# Fitting an antibody to a charged helical surface on DUF3197

How does an antibody grip a surface where arginines and glutamates lie among small hydrophobic patches? It must cover the nonpolar parts without burying charges that lack a partner. This is the problem posed by a DUF3197 domain-containing protein from Deinococcus.

Target sequence: MTFTRLLPDTLGFSGAPEATLKAVLTRFQGSDLAGARLILLTDRQGERSVARYAALIELPSRGTADSVALALSAPAFGPHYGPAGTAALLELVQWAETNGLPLRETVLSGPEFHRLSDEPSEAEVRHLIAASSPSDPGIYTTGKNVTAGL

Starting antibody Fv: VH: EVQLQQSGPGLVKPSQTLSLTCAISGDSINSPNNHWNWIRQSPSRGLEWLGRTNPYLPGGNDYAVSVKSRITINPDTSKNQFSLQLNSVTPEDTAVYYCARIYFGFLPGTGGYTESVWGQGTMVTVSS VL: QAVVTQPASVSGSPGQSITISCTGTSSDIGYLYFVSWYQQHPGKAPKLIIYEDSKRQSGISYRFSGSKSGNTASLTISGLQAEDEANYYCSSTSDGDSFGGGTKVTVL

Here is the predicted structure of the unmutated complex.
């Protein structure tokens, strides 16, 4: 079973926070998420107040050939996409916490993040996983990524 | 040419903190593609990865489970260096300690995962 | 904690081929993760020889090849030479870089 050949194209649409969040959550509705991880792919260039994110959800391979081990969203999360982007990121992180998904972050250069607009290869996805590190969900849920008043 | 130069004491007393520094020349610590690692080696355990830092991950260093409660790795972007602190050491922490840069390039034209550059190693003995 | 397992030693005669295995669970070494191989001579820092399962680092002899199938990665040294006598470590990208216990290669 090859996970990338069994998946549709990237979930959601670039710069469309609400539609992309819905696509991600719908994709996993009713799924067994044991062992899954959420990896936020980001081009924040050192500053979270203007950061943008895509979501990579890793689920260890199990079961039948119809099982999906990996899902990638379009870049649509975070304050780069305005208040809707900030809100969508918060909801995504809260969803991950509620379902027990550990959170990781991969920081990309601008050109690397732009590459996510086209569907990456299986090897490129494996590179994104390899470059990830644990992240603190509190960074995203305490308003540190919020552009609106507190 | 990227080079890593280690410094720090080679003798530490039990229960104290082991503290080492790795200075970087020929590259910037402040790059999203560079991951800055500490690895140790002893005759009984071989190579043991301890952890890594990336300055773009202020809340999320990656640490080995075996040392997670005692370890801190910090980048210092102003000095272009990164440190290891390992608290409450015992003689079982006696080892040669290495710092290493591991490059993770995602794009075909920016290199690959594999440019690893290692410091010279520091023998650290934990003894009274 | 080792996430991958290697044999403690492997030996061969000059000119022969040897293979070193690196094995774990799908969460440790499965197809989502890359394996690297390092060579270490006594008193030296480790040197990367194979990355991304099977790619040879610049300057490394074609006698070294890597592969991965299922949850097992393999390093093969063909045309074994005296200078290949060293310790060899695998690592996986699953949960940070973790090294195997190492394999001592002896050239008879």
């Amino acid at each position: 079973m090859t996970f990338t050949r069994l998946l549709p194209d990237t979930l959601g649409f670039s710069g469309a926070p609400e539609a992309t969040l819905k696509a991600v959550l719908t994709r996993f509705q009713g799924s067994d998420l044991a062992g899954a991880r959420l990896i936020l792919l980001t081009d924040r260039q050192g500053e979270r107040s203007v950061a943008r994110y895509a979501a990579l959800i890793e689920l260890p391979s199990r079961g039948t050939a119809d099982s999906v081990a990996l899902a990638l969203s379009a870049p649509a999360f975070g304050p780069h996409y305005g208040p809707a982007g900030t809100a969508a990121l918060l909801e995504l992180v809260q969803w991950a916490e509620t379902n027990g998904l550990p959170l990781r972050e991969t920081v990309l250069s601008g050109p690397e993040f732009h590459r996510l607009s086209d569907e990456p290869s299986e090897a490129e996805v494996r590179h994104l996983i390899a470059a990830s590190s644990p992240s603190d969900p509190g960074i995203y849920t305490t308003g540190k990524n919020v552009t609106a008043g507190l | 040419e990227v080079q890593l130069q280690q410094s720090g004491p080679g003798l530490v007393k039990p229960s104290q903190t082991l503290s080492l520094t790795c200075a970087i020349s020929g590259d910037s610590i402040n790059s999203p593609n560079n991951h800055w690692n500490w690895i140790r080696q002893s005759p009984s355990r071989g190579l043991e990865w301890l952890g890594r830092t990336n300055p773009y991950l202020p809340g999320g260093n990656d640490y080995a489970v075996s040392v997670k409660s005692r370890i801190t790795i910090n980048p210092d972007t102003s000095k272009n260096q990164f440190s290891l602190q390992l608290n409450s050491v015992t003689p079982e922490d006696t080892a040669v300690y290495y710092c290493a840069r591991i490059y993770f390039g995602f794009l075909p034209g920016t290199g690959g995962y594999t440019e690893s550059v290692w410091g010279q190693g520091t023998m650290v003995t934990v003894s009274s | 904690q080792a996430v991958v397992t290697q044999p403690a030693s492997v030996s061969g005669s000059p000119g022969q081929s040897i293979t070193i295995s690196c094995t774990g669970t799908s969460s440790d070494i499965g197809y989502l993760y890359f394996v690297s191989w390092y060579q270490q001579h006594p008193g030296k820092a480790p040197k990367l020889i194979i990355y991304e399962d099977s790619k040879r680092q610049s300057g490394i002899s074609y006698r070294f090849s890597g592969s991965k199938s299922g949850n097992t990665a393999s390093l093969t040294i063909s045309g074994l030479q005296a200078e290949d006598e060293a310790n060899y470590y695998c690592s996986s990208t699953s949960d940070g870089d973790s090294f195997g216990g190492g394999t001592k290669v002896t050239v008879l």

The structures and binding effects here are a prediction model's presumably reasonable guesses, and none has been measured. H: and L: mark the antibody's heavy and light chains, each numbered sequentially, and unprefixed residues belong to the target. Each variant is built on the incumbent, the best design so far.

## H:Y56→F / H:G59→P / L:E52→R / L:G96→L

In CDR-H2, H:Y56 rests on V107 and H:G59 grazes D136. L:E52 hydrogen-bonds to H127, and L:G96 skims R104. What follows from these substitutions, including a charge reversal?

Predicted affinity falls. H:P59 reaches D136, but H:F56 leaves V107 and L:R52 loses the bond to H127. Either loss could be responsible.

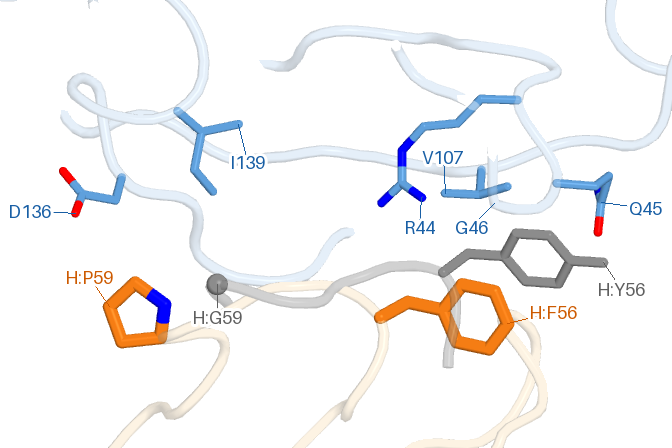
H:Y56→F / H:G59→P near R44, V107 and D136, with old side chains gray, new ones orange and target residues blue. In every panel, a dashed line is a polar contact in that particular model; the description keeps to bonds found in a majority of the models.

## H:G59→Q / H:Y113→F / L:D53→Y / L:G96→S

L:D53 in CDR-L2 forms a salt bridge with R126, while the glycines and H:Y113 contribute little contact. How does a ring compare with that charge pair?

The variant is predicted to bind worse. L:Y53 lies against R126 and H:Q59 against D136, and the pose shifts. Packing probably compensates poorly for the lost salt bridge.

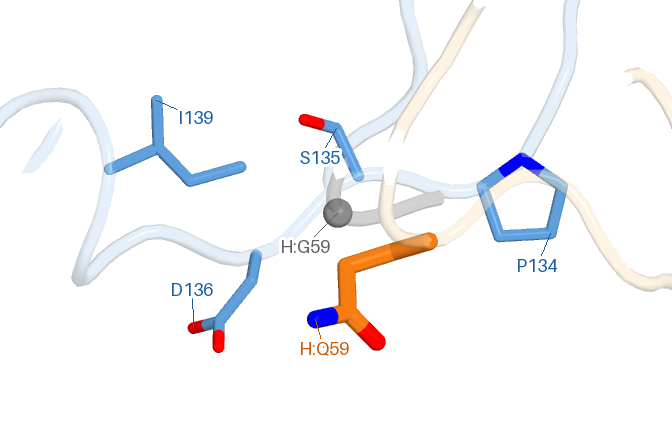
H:G59→Q beside P134, S135 and D136.

## L:S94→D / L:D95→S

In CDR-L3, L:S94 brushes R37, and L:D95 pairs with R37 and R104. What happens when the acid moves back one position?

Computed binding goes down sharply, and no reliable pose emerges. Net charge is unchanged, which suggests that the carboxylate's exact placement matters.

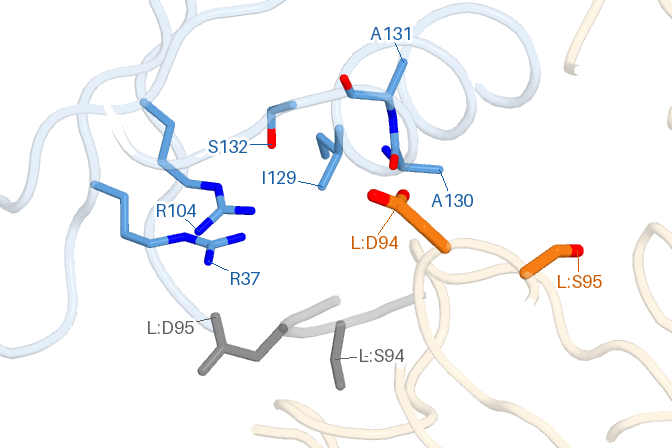
L:S94→D / L:D95→S overlaid on the incumbent's pose, near R37 and R104.

## H:F104→Y / H:G112→P

In CDR-H3, H:F104 covers A130 and A131, whereas H:G112 has no lasting contact. What do an added hydroxyl and a stiffer backbone do?

Predicted affinity rises, making this the incumbent. In a shifted pose, H:Y104 also reaches H127, and H:P112 settles against E124 and H127. Fuller coverage of this helix and a less flexible loop may both help, though the mutations cannot be credited separately.

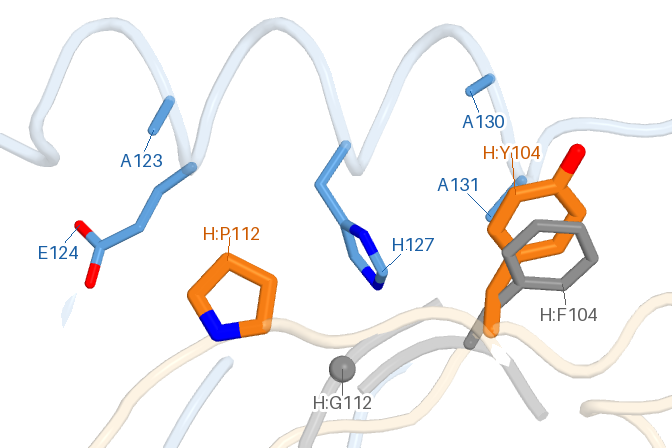
H:F104→Y / H:G112→P against E124, H127, A130 and A131.

## H:T114→V / L:F34→L

H:T114 stays clear of the target, while L:F34 in CDR-L1 lies across A123, R126 and H127. Does the ring matter?

Computed binding is essentially unchanged, so the incumbent stays. L:L34 keeps R126 and H127, and H:V114 only grazes H127. An aliphatic side chain seems sufficient at L:34.

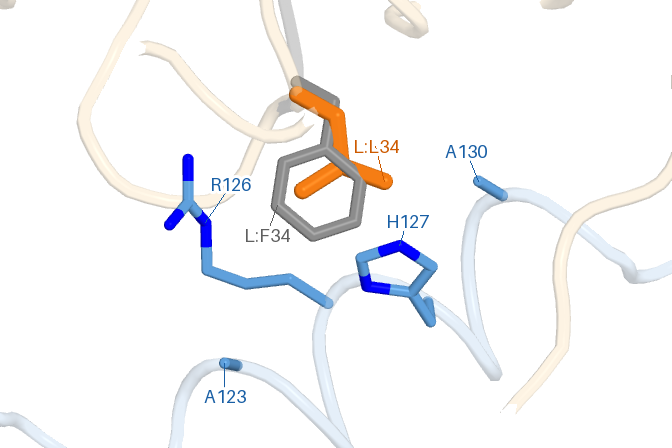
L:F34→L beside A123, R126 and H127.

## H:G60→Y / H:N61→I / L:S26→N / L:L32→I

H:G60 and H:N61 skim P134. In CDR-L1, L:S26 hydrogen-bonds to S61, and L:L32 nestles among L6, E58, V68, L70 and I129. How do added bulk and different branching fare?

The combination is computed to be strongly unfavorable. H:Y60 reaches V107, but the pose moves, L:I32 loses L70, and H:R52 loses its hydrogen bonds to the backbone of A130 and S132. Replacing the glycine may disturb CDR-H2, and isoleucine may fit the hydrophobic patch less well.

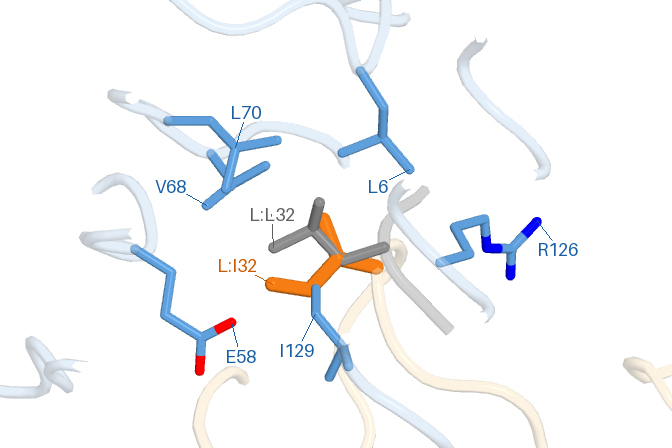
L:L32→I among L6, V68, L70 and I129.

## H:F106→M / L:L32→Y

H:F106 in CDR-H3 rests on P111 and E112, and L:L32 occupies its hydrophobic patch. What if one site loses a ring and the other gains one?

Predicted affinity drops. H:M106 keeps only E112. L:Y32 hydrogen-bonds to the L6 backbone but leaves E58 and V68, and H:P112 comes off its helix as the pose shifts. Tyrosine may be too bulky for the leucine's site.

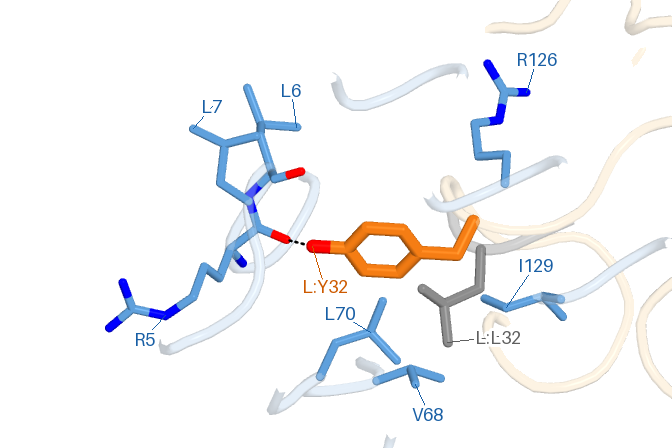
L:L32→Y near L6, V68, L70 and I129.

## H:P58→H / H:Y104→N / L:L32→Q / L:Y33→M

H:P58 skims R48 and I139, H:Y104 covers H127, A130 and A131, and L:Y33 hydrogen-bonds to E58 beside L:L32's patch. How does rearranging the polar groups play out?

This variant is predicted to bind far worse. H:N104 retains H127 and A131, but L:Q32 abandons the patch and L:M33 loses the E58 bond. The CDR-L1 losses are the likeliest cause, since an amide suits nonpolar surroundings poorly.

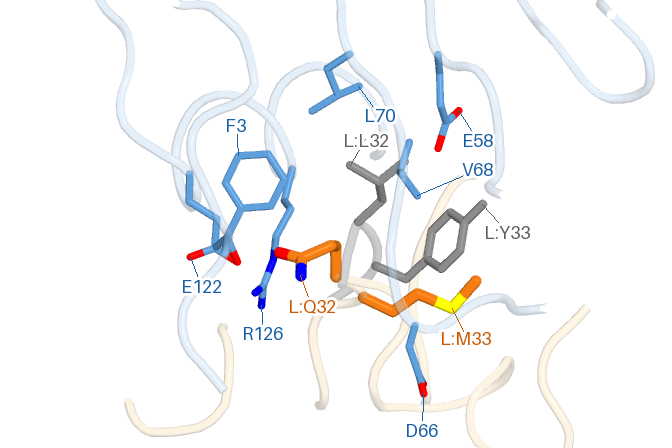
L:L32→Q / L:Y33→M near E58, V68, L70 and R126.

## H:L57→I / H:Y104→S / H:G105→R / L:Y31→I

H:L57 touches E105 and S133. Next to H:Y104 on the helix, H:G105 makes a backbone hydrogen bond to H127. L:Y31 contacts L6, E122 and R126. What comes of replacing both tyrosines along with the leucine and glycine?

Predicted affinity holds about level, and the incumbent remains. H:S104 loses contact and L:I31 gives up E122, while H:I57 adds V107 and S135, and H:H35 bonds to S133. Gains may offset losses, so neither tyrosine looks indispensable.

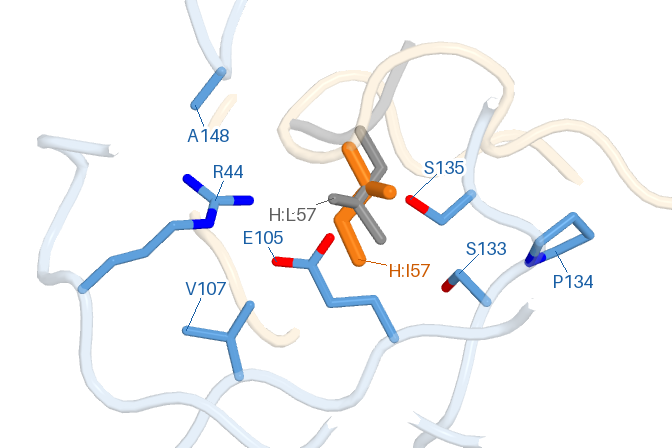
H:L57→I among E105, V107, S133 and S135.

## H:P32→Q / H:Y104→N / L:S26→H / L:L32→D

H:P32 in CDR-H1 rests on V107, H:Y104 covers the helix, L:S26 bonds to S61, and L:L32 sits beside E58. What is the effect of polar replacements throughout?

Computed binding goes down steeply, leaving no trustworthy pose to inspect. L:D32 is a plausible culprit, because it would put a charge in a hydrophobic site next to another acid.

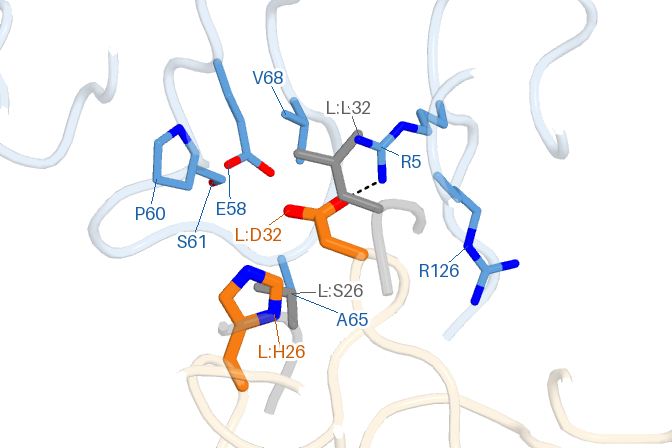
L:S26→H / L:L32→D near E58, S61 and V68.

## H:G60→P / H:Y113→W

H:G60 lightly touches S133 and P134, and H:Y113 brushes H127. What do larger residues do at these margins?

The pair is computed to be unfavorable. H:P60 meets P134 and S135, and H:W113 still only brushes H127. Elsewhere H:P32 loses V107 and H:P112 loses E124. As with the earlier tyrosine at H:60, the loop may need glycine's backbone freedom.

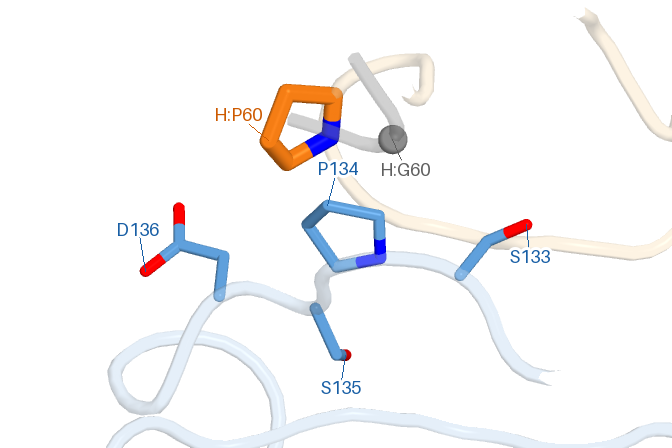
H:G60→P beside S133, P134 and S135.

## H:P58→K / H:G105→S / L:F34→L / L:S94→K

H:P58 skims R48 and I139, H:G105 bonds to H127, L:F34 spans A123, R126 and H127, and L:S94 has no stable contact. How does a set with two lysines fare on an arginine-rich target?

Computed binding goes up, and this variant becomes the incumbent. H:K58 reaches G149, L:L34 adds A130, and L:K94 grazes R37, R104 and I129. H:S105 loses contact, but its neighbor H:F106 gains L108, L116 and H127. Better seating of that ring may explain the gain, although no single mutation is isolated.

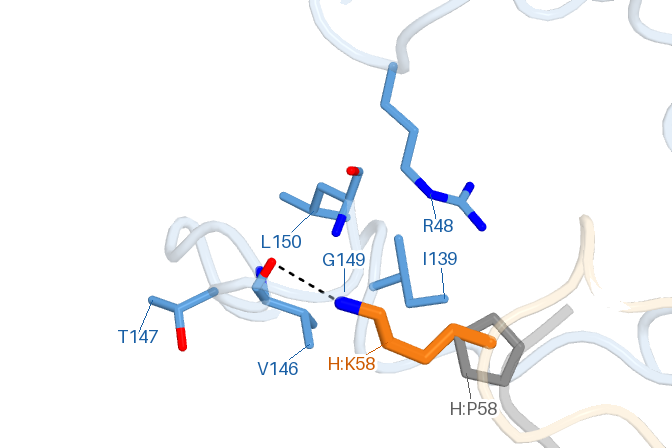
H:P58→K near R48, I139 and G149.

## H:K58→P / H:P112→G / H:T114→V / L:K94→S

H:K58 touches G149, H:P112 lies on A123, E124 and H127, and H:T114 and L:K94 make only glancing contacts. What happens when three positions revert and valine replaces the threonine?

The result is predicted to bind worse. H:P58 finds R48 and L150, and L:S94 makes a backbone hydrogen bond to R37, but H:G112 nearly leaves the helix and H:F106 loses L116. This fits a useful role for H:P112, though the lysines may also matter.

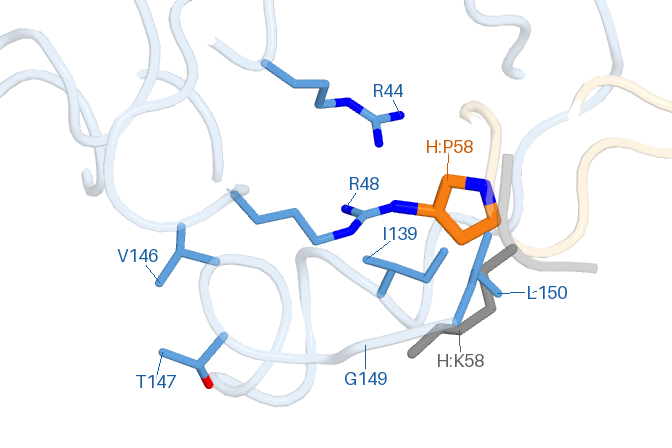
H:K58→P near R48, G149 and L150.

## H:N33→I / H:Y56→H / H:K58→Y / H:Y104→K

H:N33 brushes E112, H:Y56 rests on V107, H:K58 touches G149, and H:Y104 covers A130 and A131. What does redistributing rings and charge achieve?

Predicted affinity falls sharply. H:Y58 reaches R48 and I139, but H:K104 makes no lasting contact, H:H56 and H:P32 leave V107, and H:P112 loses A123 and E124. Since serine at H:104 is tolerated in another variant, the ring's loss alone seems insufficient, and the lysine's charge or the loosening around V107 may contribute.

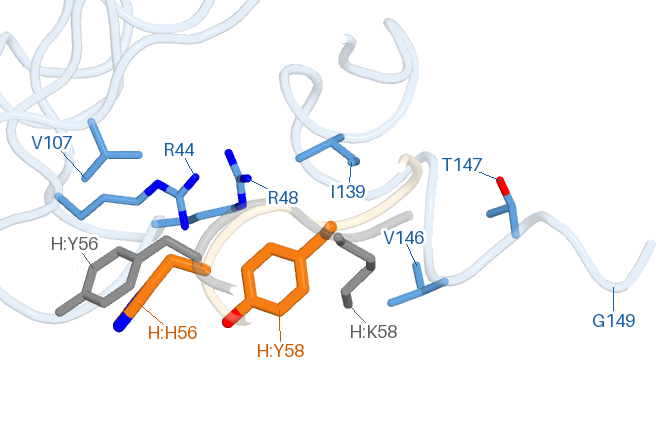
H:Y56→H / H:K58→Y near R44, R48, V107 and I139.

## The final design and its interface

The best design carries H:P58→K / H:F104→Y / H:G105→S / H:G112→P / L:F34→L / L:S94→K. It is predicted to bind better than the starting antibody, with a confidently modelled interface.

Final antibody Fv: VH: EVQLQQSGPGLVKPSQTLSLTCAISGDSINSPNNHWNWIRQSPSRGLEWLGRTNPYLKGGNDYAVSVKSRITINPDTSKNQFSLQLNSVTPEDTAVYYCARIYYSFLPGTGPYTESVWGQGTMVTVSS VL: QAVVTQPASVSGSPGQSITISCTGTSSDIGYLYLVSWYQQHPGKAPKLIIYEDSKRQSGISYRFSGSKSGNTASLTISGLQAEDEANYYCSSTKDGDSFGGGTKVTVL

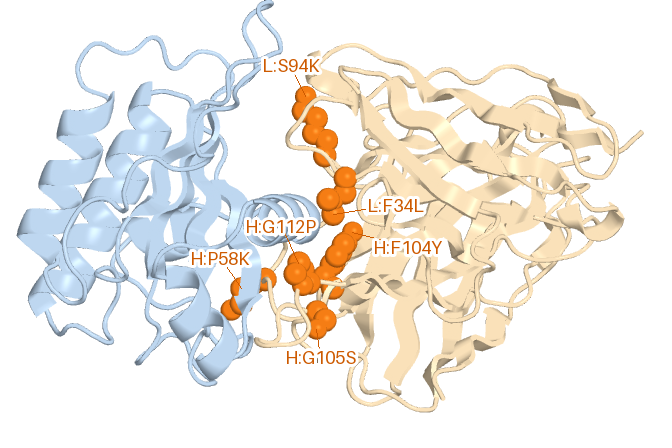
The final complex, with the target pale blue, the binder pale orange and side chains that differ from the start as orange spheres.

Because the mutations come in groups, preferences at single positions remain inferences. The predictions favor nonpolar coverage of the target's helices: H:P112 on A123, E124 and H127, an aromatic H:F106 among L108, L116 and L128, and leucine or phenylalanine at L:34. Tyrosine suits H:104 but appears replaceable. Leucine best fits L:32 against V68, L70 and I129, and H:P32 and H:Y56 cover V107.

Around this packing, the predictions favor precisely placed polar partners: L:D95 for R37 and R104, L:D53 for R126, L:E52 for H127, the L:Y33 hydroxyl for E58, and H:R52 for the backbone of A130 and S132. They argue against moving or removing those acids, putting polar or bulky residues at L:32, and replacing H:G60.